Interviewer: The target is a DUF2750 domain-containing protein from Mesorhizobium, or possibly one domain of it: MENNAKPDLSSVTRLPSANISTGDDELDSARIEARQYLEFYTWVSAIKDEYLGYAAEGVIYIFLFEIETRRPDVNPWTWVIVGDVPPTYLPADDGKTPFEALDGYIGALEDWVEAARTGKSVAKLIPVNIEANPANAEMLASRLKFLDEKILPELKR

The starting design is a minibinder of 64 residues: MSDRPLTPEEFEEAMEEVFALLEEAFGFGLPWHRELLKKHADNPEKAQRYLEVLGQKAERRLRR

Computed backbone of the complex, before any changes:
């Protein structure tokens, strides 16, 4: 009866221990960024395993982490997306593959963009960590359009 | 970036330098990172490590 929203591990590649380079400096840097982003959250008590879901050099990295959490309502399997986009944590409940995680990310940020365009509250939406105004909305929308049109089709459904 | 913890004044200066590099590298500077750093200012060691990663990210982009 426990939380069974576990991702499809055949869709990701297990990374070496955090102290061991992958041999790819940009990937290593993005991995550190993603780990440090998660460690800002006090309910993350440990990161147990780390996986690469997708990499588009210079654009976006999708990681999957297995964490220990102090909050029973938080799925211990979580996606983290970093790159030239807002870093975001997405529980595996919202997607079992890198494609589904990215698709969910794009959809969540599109909701934020629409709210920011129309002056509606963003308080209940995915945190973006910038002022919710039309100028920032259009800047983010441009990035989401690129992800939707050029990146998402490269991932296997 | 310093090997030891920065004073608050040193950290602010480093932050402005890094965000100037991010603006050069990415056009608009990835401003969400600035707000993340502000939200976690009560943990200066984590904030300093994150800022270091952002600086490396900017430098790597600029070398392309």
């Amino acid at each position: 009866m426990e939380n069974n929203a576990k991702p499809d591990l055949s869709s990701v590649t297990r990374l070496p221990s955090a102290n061991i380079s992958t041999g790819d400096d940009e990937l290593d840097s993005a991995r550190i960024e993603a780990r440090q982003y998660l460690e800002f959250y006090t309910w993350v008590s440990a990161i147990k395993d780390e996986y690469l879901g997708y990499a588009a050099e210079g654009v976006i990295y999708i990681f999957l982490f297995e964490i220990e959490t102090r909050r029973p309502d938080v799925n211990p399997w979580t996606w983290v997306i970093v790159g030239d986009v807002p870093p975001t944590y997405l529980p595996a409940d919202d997607g079992k593959t890198p494609f589904e995680a990215l698709d969910g990310y794009i959809g969540a940020l599109e909701d934020w963009v629409e709210a920011a365009r129309t002056g509606k509250s963003v308080a209940k939406l995915i945190p973006v960590n910038i002022e919710a105004n039309p100028a920032n909305a259009e800047m983010l929308a441009s990035r989401l359009k690129f992800l939707d049109e050029k990146i998402l089709p490269e991932l296997k459904r | 970036m310093s090997d030891r913890p920065l004073t608050p004044e040193e950290f602010e200066e480093a932050m402005e330098e890094v965000f100037a590099l991010l603006e050069e590298a990415f056009g608009f500077g990835l401003p969400w990172h600035r707000e993340l750093l502000k939200k976690h200012a009560d943990n200066p060691e984590k904030a300093q490590r994150y800022l270091e990663v952002l600086g490396q990210k900017a430098e790597r982009r600029l070398r392309r």

Where do the two meet?

Designer: The target offers a helical stretch with acidic Glu26 and Glu33, polar Gln36, and aromatic Tyr37 and Phe40. The site also takes in a loop from Gly83 to Pro87, another bearing Asn129 and Ile130, and the helical residues Met139 and Arg143. The binder faces them mainly with its second and third helices. Every structure and binding effect discussed here is computed, with nothing measured.

Interviewer: Take the first candidate. Does Val53Ser, in the binder's third helix, hurt or help binding?

Designer: It is predicted to help. Valine rests against the target's Ile32 and Glu33, while serine hydrogen-bonds to Gln36, which gives up its bond to the backbone of binder Tyr50. Binder Lys46 also gains contact with target Glu39, and binder Arg61 forms a salt bridge with target Asp84. A small hydroxyl seems to suit these partly polar surroundings. This becomes the working design.

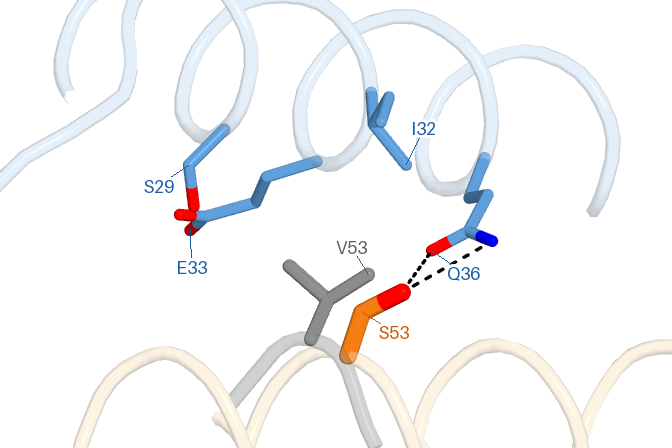
Val53Ser beside target Ser29, Ile32, Glu33 and Gln36, with the old side chain gray, the new one orange and the target's residues blue. These views use one predicted model apiece and draw its polar contacts as dashes; the text goes by what most predictions agree on, which may be fewer bonds.

Interviewer: So if I introduce Trp32Gln in the second helix, does binding go down?

Designer: Yes, predicted binding drops sharply. Tryptophan lies against the target's Asp84 to Pro87 stretch, Asn129, Ile130 and Met139, and hydrogen-bonds to the Val85 backbone. With glutamine, the binder has no reliable placement. An amide can donate a hydrogen bond, but probably cannot replace the broad ring surface.

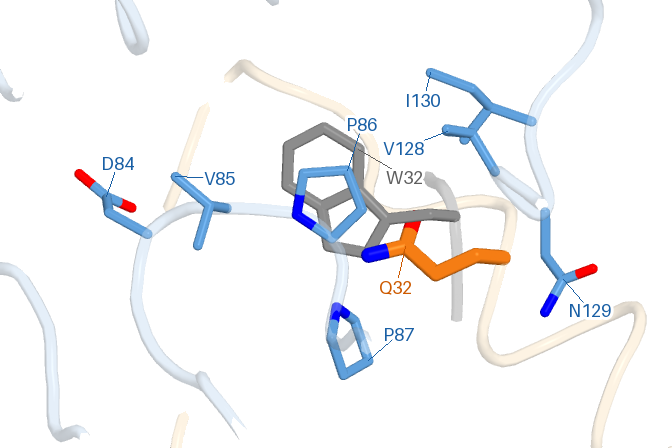
Trp32Gln among target Asp84 to Pro87, Asn129 and Ile130.

Interviewer: Is Leu30Lys, in the loop before that helix, harmful or helpful to the complex?

Designer: Very harmful, by prediction. Leucine leans on the target's Asp84, so lysine might seem a natural salt-bridge partner, yet no convincing bound arrangement emerges. That leaves no new contacts to explain the loss.

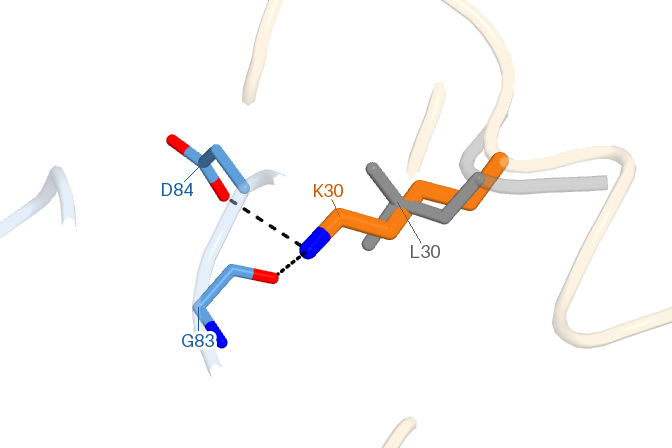
Leu30Lys next to target Gly83 and Asp84.

Interviewer: Tell me whether Trp32Ser hurts or helps.

Designer: It hurts modelled binding badly. The binder's position on the target becomes uncertain. Serine is presumably far too short to span the surface that tryptophan covers between target Val85 and Met139.

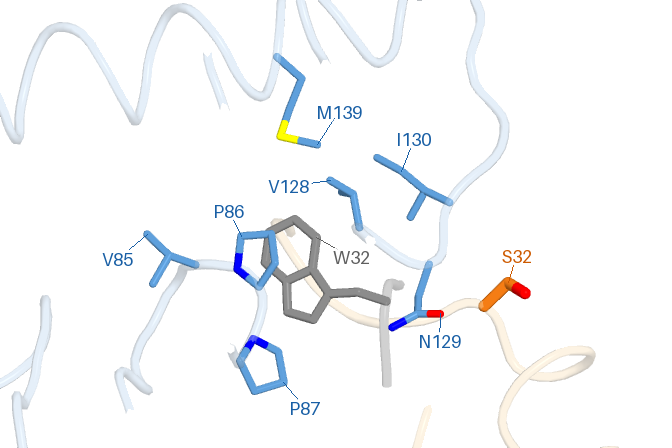
Trp32Ser laid onto the working design's pose, near target Val85, Pro87, Ile130 and Met139.

Interviewer: If I put Tyr50His into the third helix, does binding go down?

Designer: Yes, it is expected to fall steeply. Tyrosine nestles against the target's Gln36, Tyr37 and Phe40, whereas the histidine candidate yields no trustworthy complex. A smaller, more polar ring may be a poor match for those aromatic neighbours.

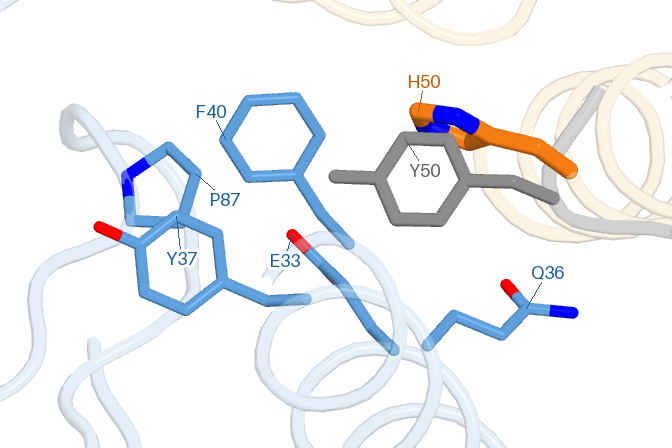
Tyr50His with target Gln36, Tyr37 and Phe40.

Interviewer: Is Glu35Ser, in the second helix, harmful or helpful?

Designer: Harmful in the prediction. Glutamate lies along the target's Asn129. Serine keeps that contact and adds a hydrogen bond to its backbone, so the contacts don't account for the decline. One possibility is that serine supports this helix less well.

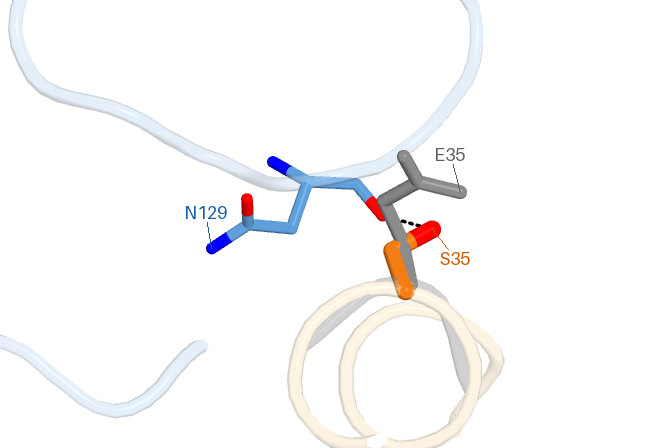
Glu35Ser beside target Asn129.

Interviewer: Does Lys57Asn, in the third helix, hurt or help?

Designer: It hurts computed binding a great deal. Lysine makes a salt bridge with the target's Glu33, while asparagine offers it a neutral hydrogen bond and touches Ser29. Binder Pro31 and Arg49 pick up contacts, but binder Ser53 loses its bond to target Gln36, and binder Arg61 its bridge to target Asp84. The new contacts apparently cannot make up for the lost ones.

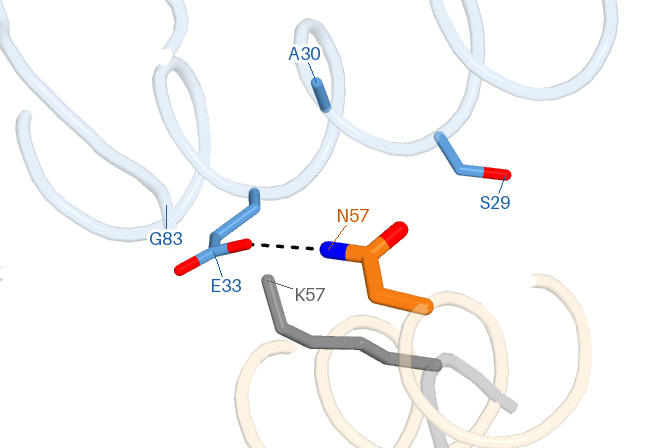
Lys57Asn near target Ser29, Glu33 and Gly83.

Interviewer: So if I introduce Phe28Glu, in the loop after the first helix, does binding go down?

Designer: No, predicted binding holds about steady. Either side chain touches the target's Met139, and binder Trp32 gains contact with target Arg143. The ring looks dispensable in this setting, but with no clear gain the working design keeps phenylalanine.

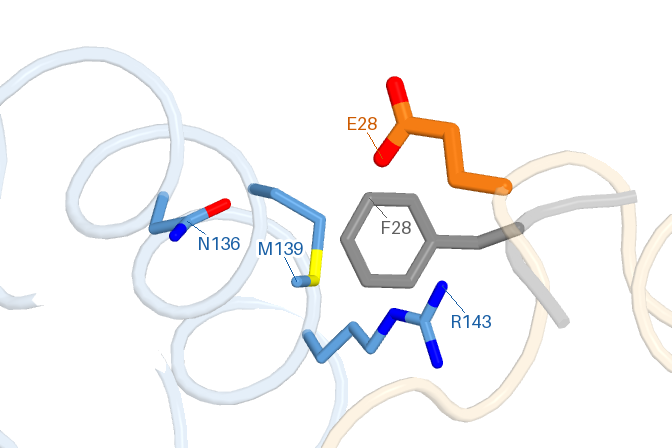
Phe28Glu with target Asn136, Met139 and Arg143.

Interviewer: Is Tyr50Leu harmful or helpful to the complex?

Designer: It is modelled as severely harmful. Without tyrosine against target Gln36, Tyr37 and Phe40, the binder finds no dependable way to dock. Taken with histidine, this suggests that neither a ring nor hydrophobicity alone suffices, and that tyrosine's size and flat face both matter.

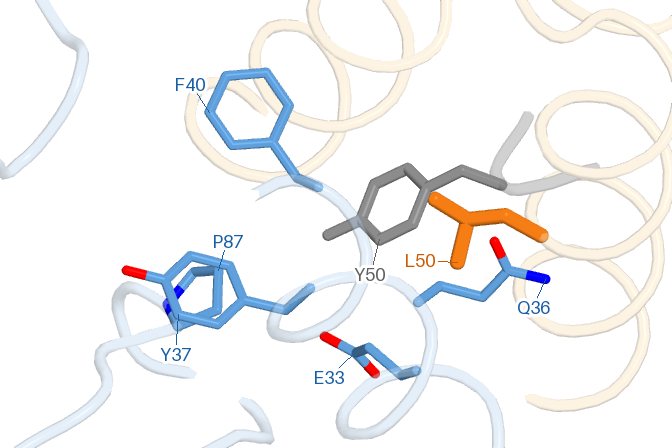
Tyr50Leu with target Gln36, Tyr37 and Phe40.

Interviewer: Does Trp32Ala hurt or help?

Designer: It hurts heavily, the predictions say. A methyl group can neither cover the target's Pro86 and Pro87 as the ring does nor hydrogen-bond to Val85, and the bound position is again unresolved. Since alanine favors helices, the missing ring is a likelier cause than a weakened helix.

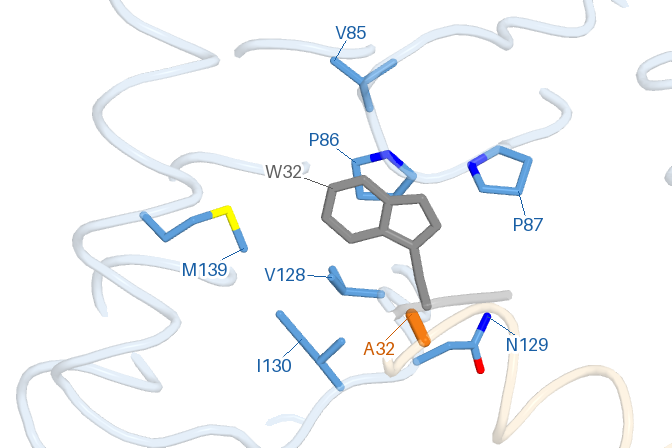
Trp32Ala laid onto the working design's pose, near target Val85, Pro86, Pro87 and Met139.

Interviewer: If I make Asn43Gln, in the loop between the second and third helices, does binding go down?

Designer: No, it is predicted to go up. Asparagine has no lasting contact with the target, but glutamine hydrogen-bonds to the backbone of target Phe40. The extra methylene probably brings the amide within reach. Binder Arg64 also gains a salt bridge with target Glu57. The mutation joins Val53Ser in the working design.

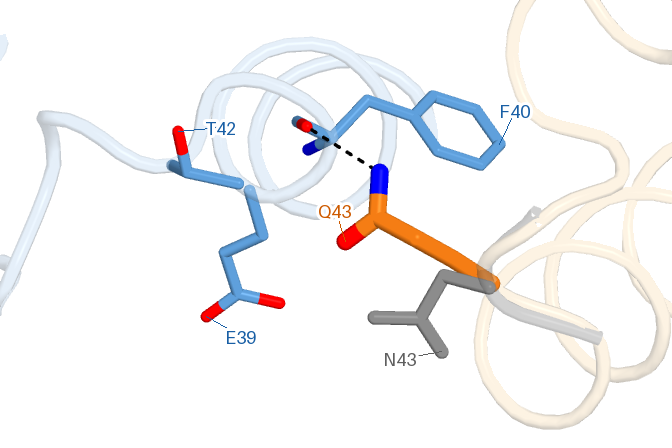
Asn43Gln beside target Glu39, Phe40 and Thr42.

Interviewer: From there, is Gln43Met harmful or helpful?

Designer: Strongly harmful to the modelled complex. Methionine still reaches target Phe40, but cannot donate a hydrogen bond to its backbone. Asparagine has the amide and methionine has the length, and the position appears to want both.

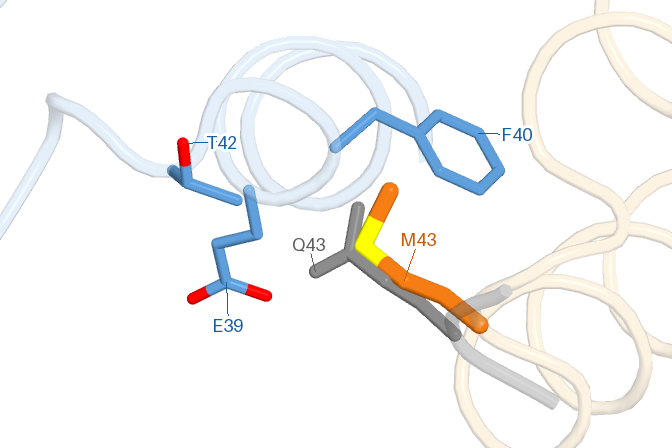
Gln43Met beside target Glu39, Phe40 and Thr42.

Interviewer: Say whether Glu35Gln hurts or helps.

Designer: Neither; expected binding is about the same. Glutamine sits against target Asn129 as glutamate does. Set beside the serine result, this suggests that length or helix preference matters more here than charge. Glutamate stays.

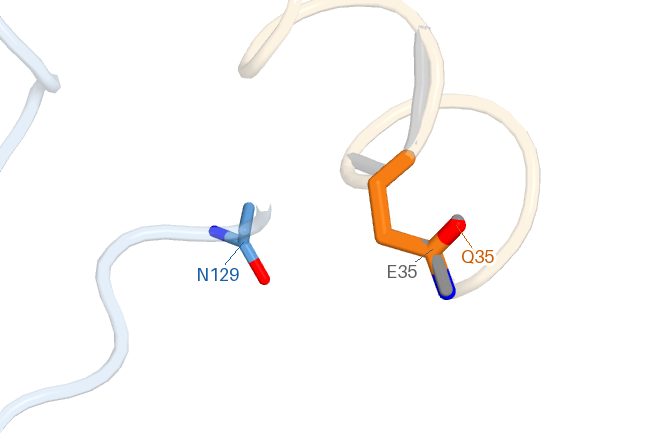
Glu35Gln next to target Asn129.

Interviewer: So if I introduce Arg61Gly, late in the third helix, does binding go down?

Designer: Yes, it drops in the prediction. Arginine hydrogen-bonds to the backbone of target Gly58 and pairs with Asp84, while glycine keeps no regular hold on the target. Its flexibility may also loosen the end of the helix.

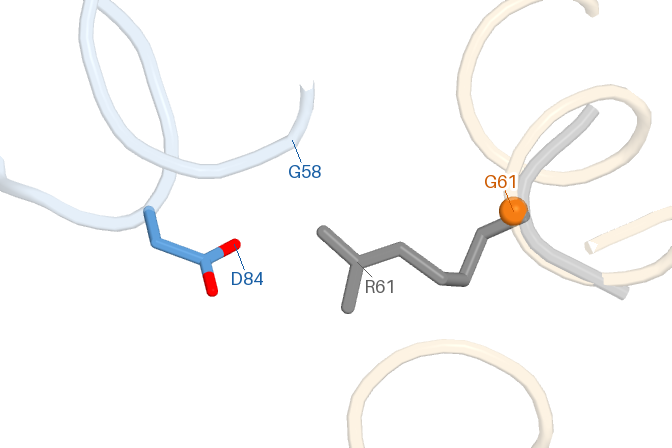
Arg61Gly with target Gly58 and Asp84.

Interviewer: Is Lys57Tyr harmful or helpful?

Designer: Very harmful, as computed. The salt bridge to target Glu33 disappears, and tyrosine only grazes the target's Glu26 and Ser29. Bulk seems no substitute for a positive charge on this acidic face.

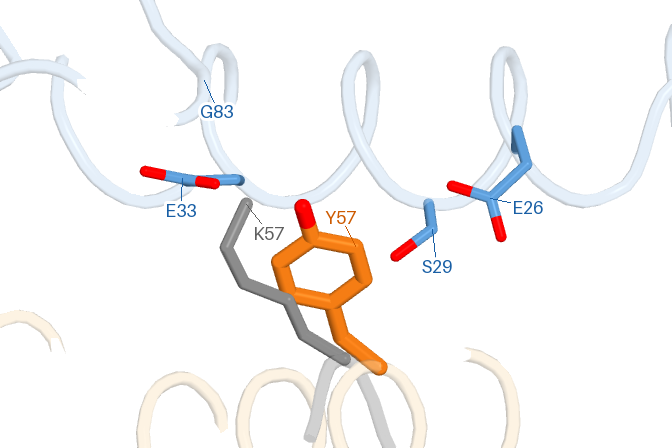
Lys57Tyr near target Glu26, Ser29 and Glu33.

Interviewer: Does Leu30Tyr hurt or help binding?

Designer: It is predicted to help. Where leucine rests on target Asp84, tyrosine just brushes Gly83 and Asp84. Around it, binder Tyr50 gains target Glu33, binder Trp32 trades target Asn129 and Ile130 for Arg143, and binder His33 leaves target Pro87. Tyrosine's own light contacts hardly explain the gain. Perhaps this loop prefers a large uncharged residue to lysine, and the ring lets its neighbours settle differently. The working design takes it on.

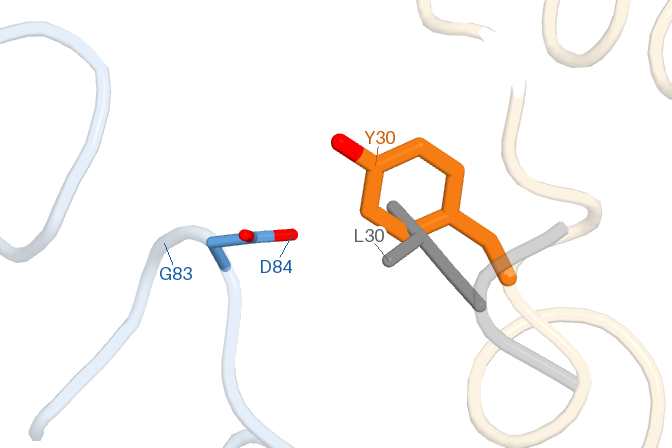
Leu30Tyr next to target Gly83 and Asp84.

Interviewer: If I add Pro31Ile at the start of the second helix, does binding go down?

Designer: Yes, modelled binding falls a long way. Isoleucine keeps proline's contact with target Ile130 and adds Met139. Nearby binder residues gain contacts too, although binder Leu36 loses target Phe40. The contacts don't explain so large a drop, but proline's rigid backbone may help set where the helix begins.

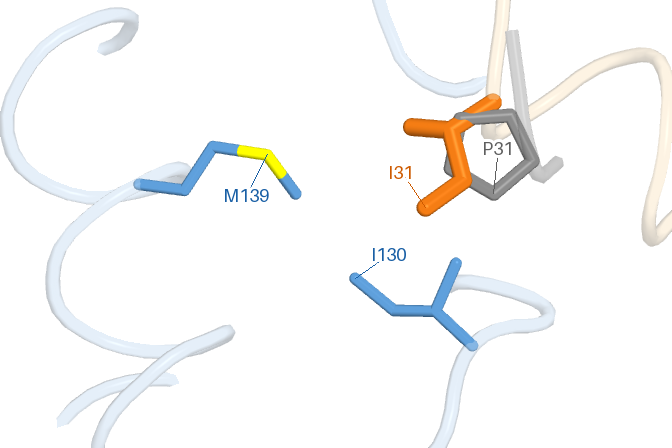
Pro31Ile with target Ile130 and Met139.

Interviewer: Is Phe28Glu harmful or helpful on the current working design?

Designer: This time it is predicted to be harmful. Phenylalanine now lies against both Met139 and Arg143 of the target. Glutamate forms a salt bridge with Arg143 but comes close to the target's negative Asp84, and binder Tyr50 loses target Tyr37. Repulsion and lost packing may outweigh the bridge. A mutation that is neutral in one design can be costly once other positions change.

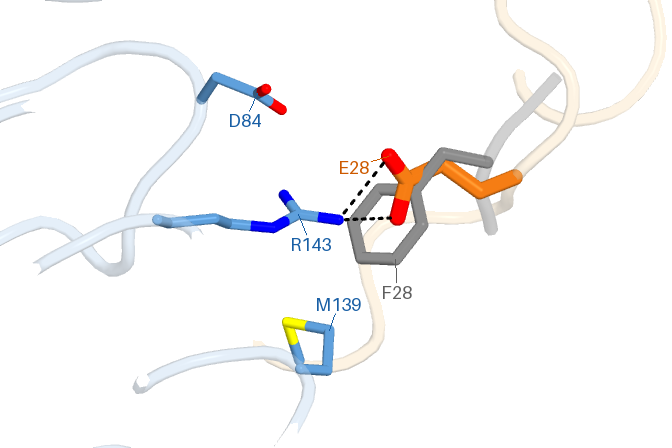
Phe28Glu among target Asp84, Met139 and Arg143.

Interviewer: Does Lys57Glu hurt or help?

Designer: It hurts predicted binding. A hydrogen bond to target Ser29 replaces the bridge to Glu33. Binder Arg60 also loses its links to target Glu26 and Ser29, and binder Arg64 its bridge to target Glu57. Every replacement for this lysine removes the positive charge, the likely common cause, though the contacts don't show why reversing it costs less than asparagine or tyrosine does in earlier designs.

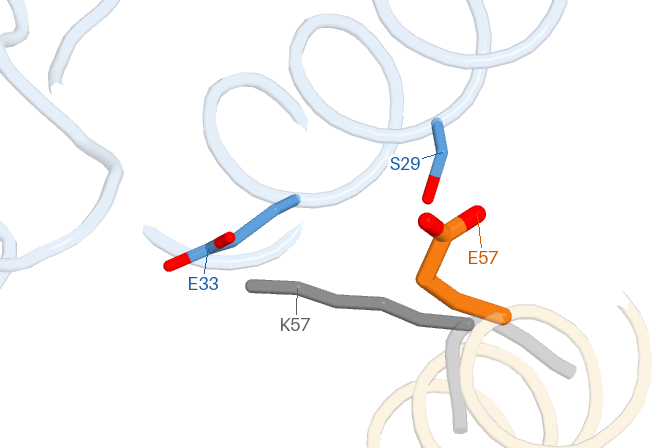
Lys57Glu beside target Ser29 and Glu33.

Interviewer: Which candidate comes out best overall?

Designer: The one carrying Val53Ser, Asn43Gln and Leu30Tyr. Its predicted binding is far better than the starting design's, and its interface is modelled with confidence. Its sequence is: MSDRPLTPEEFEEAMEEVFALLEEAFGFGYPWHRELLKKHADQPEKAQRYLESLGQKAERRLRR

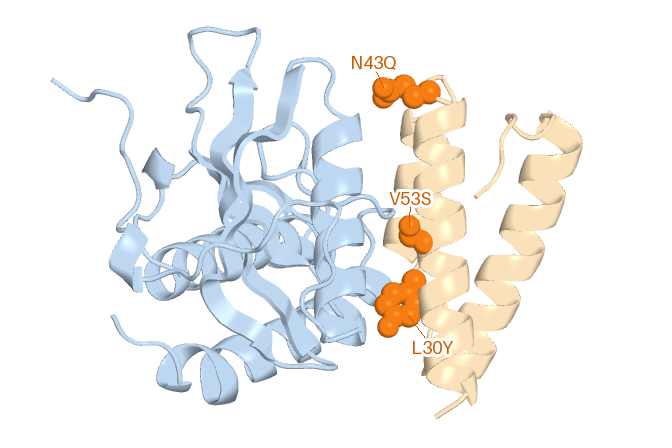
The whole final complex, with the target pale blue, the binder pale orange, and binder Tyr30, Gln43 and Ser53 as orange spheres.

Interviewer: What does this target want from a binder?

Designer: The predictions favor large aromatic anchors: binder Trp32 on the target's Asp84 to Pro87 loop, and binder Tyr50 against target Gln36, Tyr37 and Phe40. They favor positive charge along the third helix, especially Lys57 facing target Glu33, supported by Arg61, with Arg60 and Arg64 also meeting acidic partners. They reward polar groups of suitable reach, namely Ser53 for target Gln36 and Gln43 for the target's Phe40 backbone. Leading into the binder's second helix, they prefer Phe28, Tyr30 and Pro31, while position 35 accepts glutamate or glutamine.

They argue against shrinking either anchor, removing the charge at 57, or replacing the proline with isoleucine. They also disfavor lysine at 30, serine at 35, methionine at 43, glycine at 61, and an acid at 28 when it would sit near target Asp84.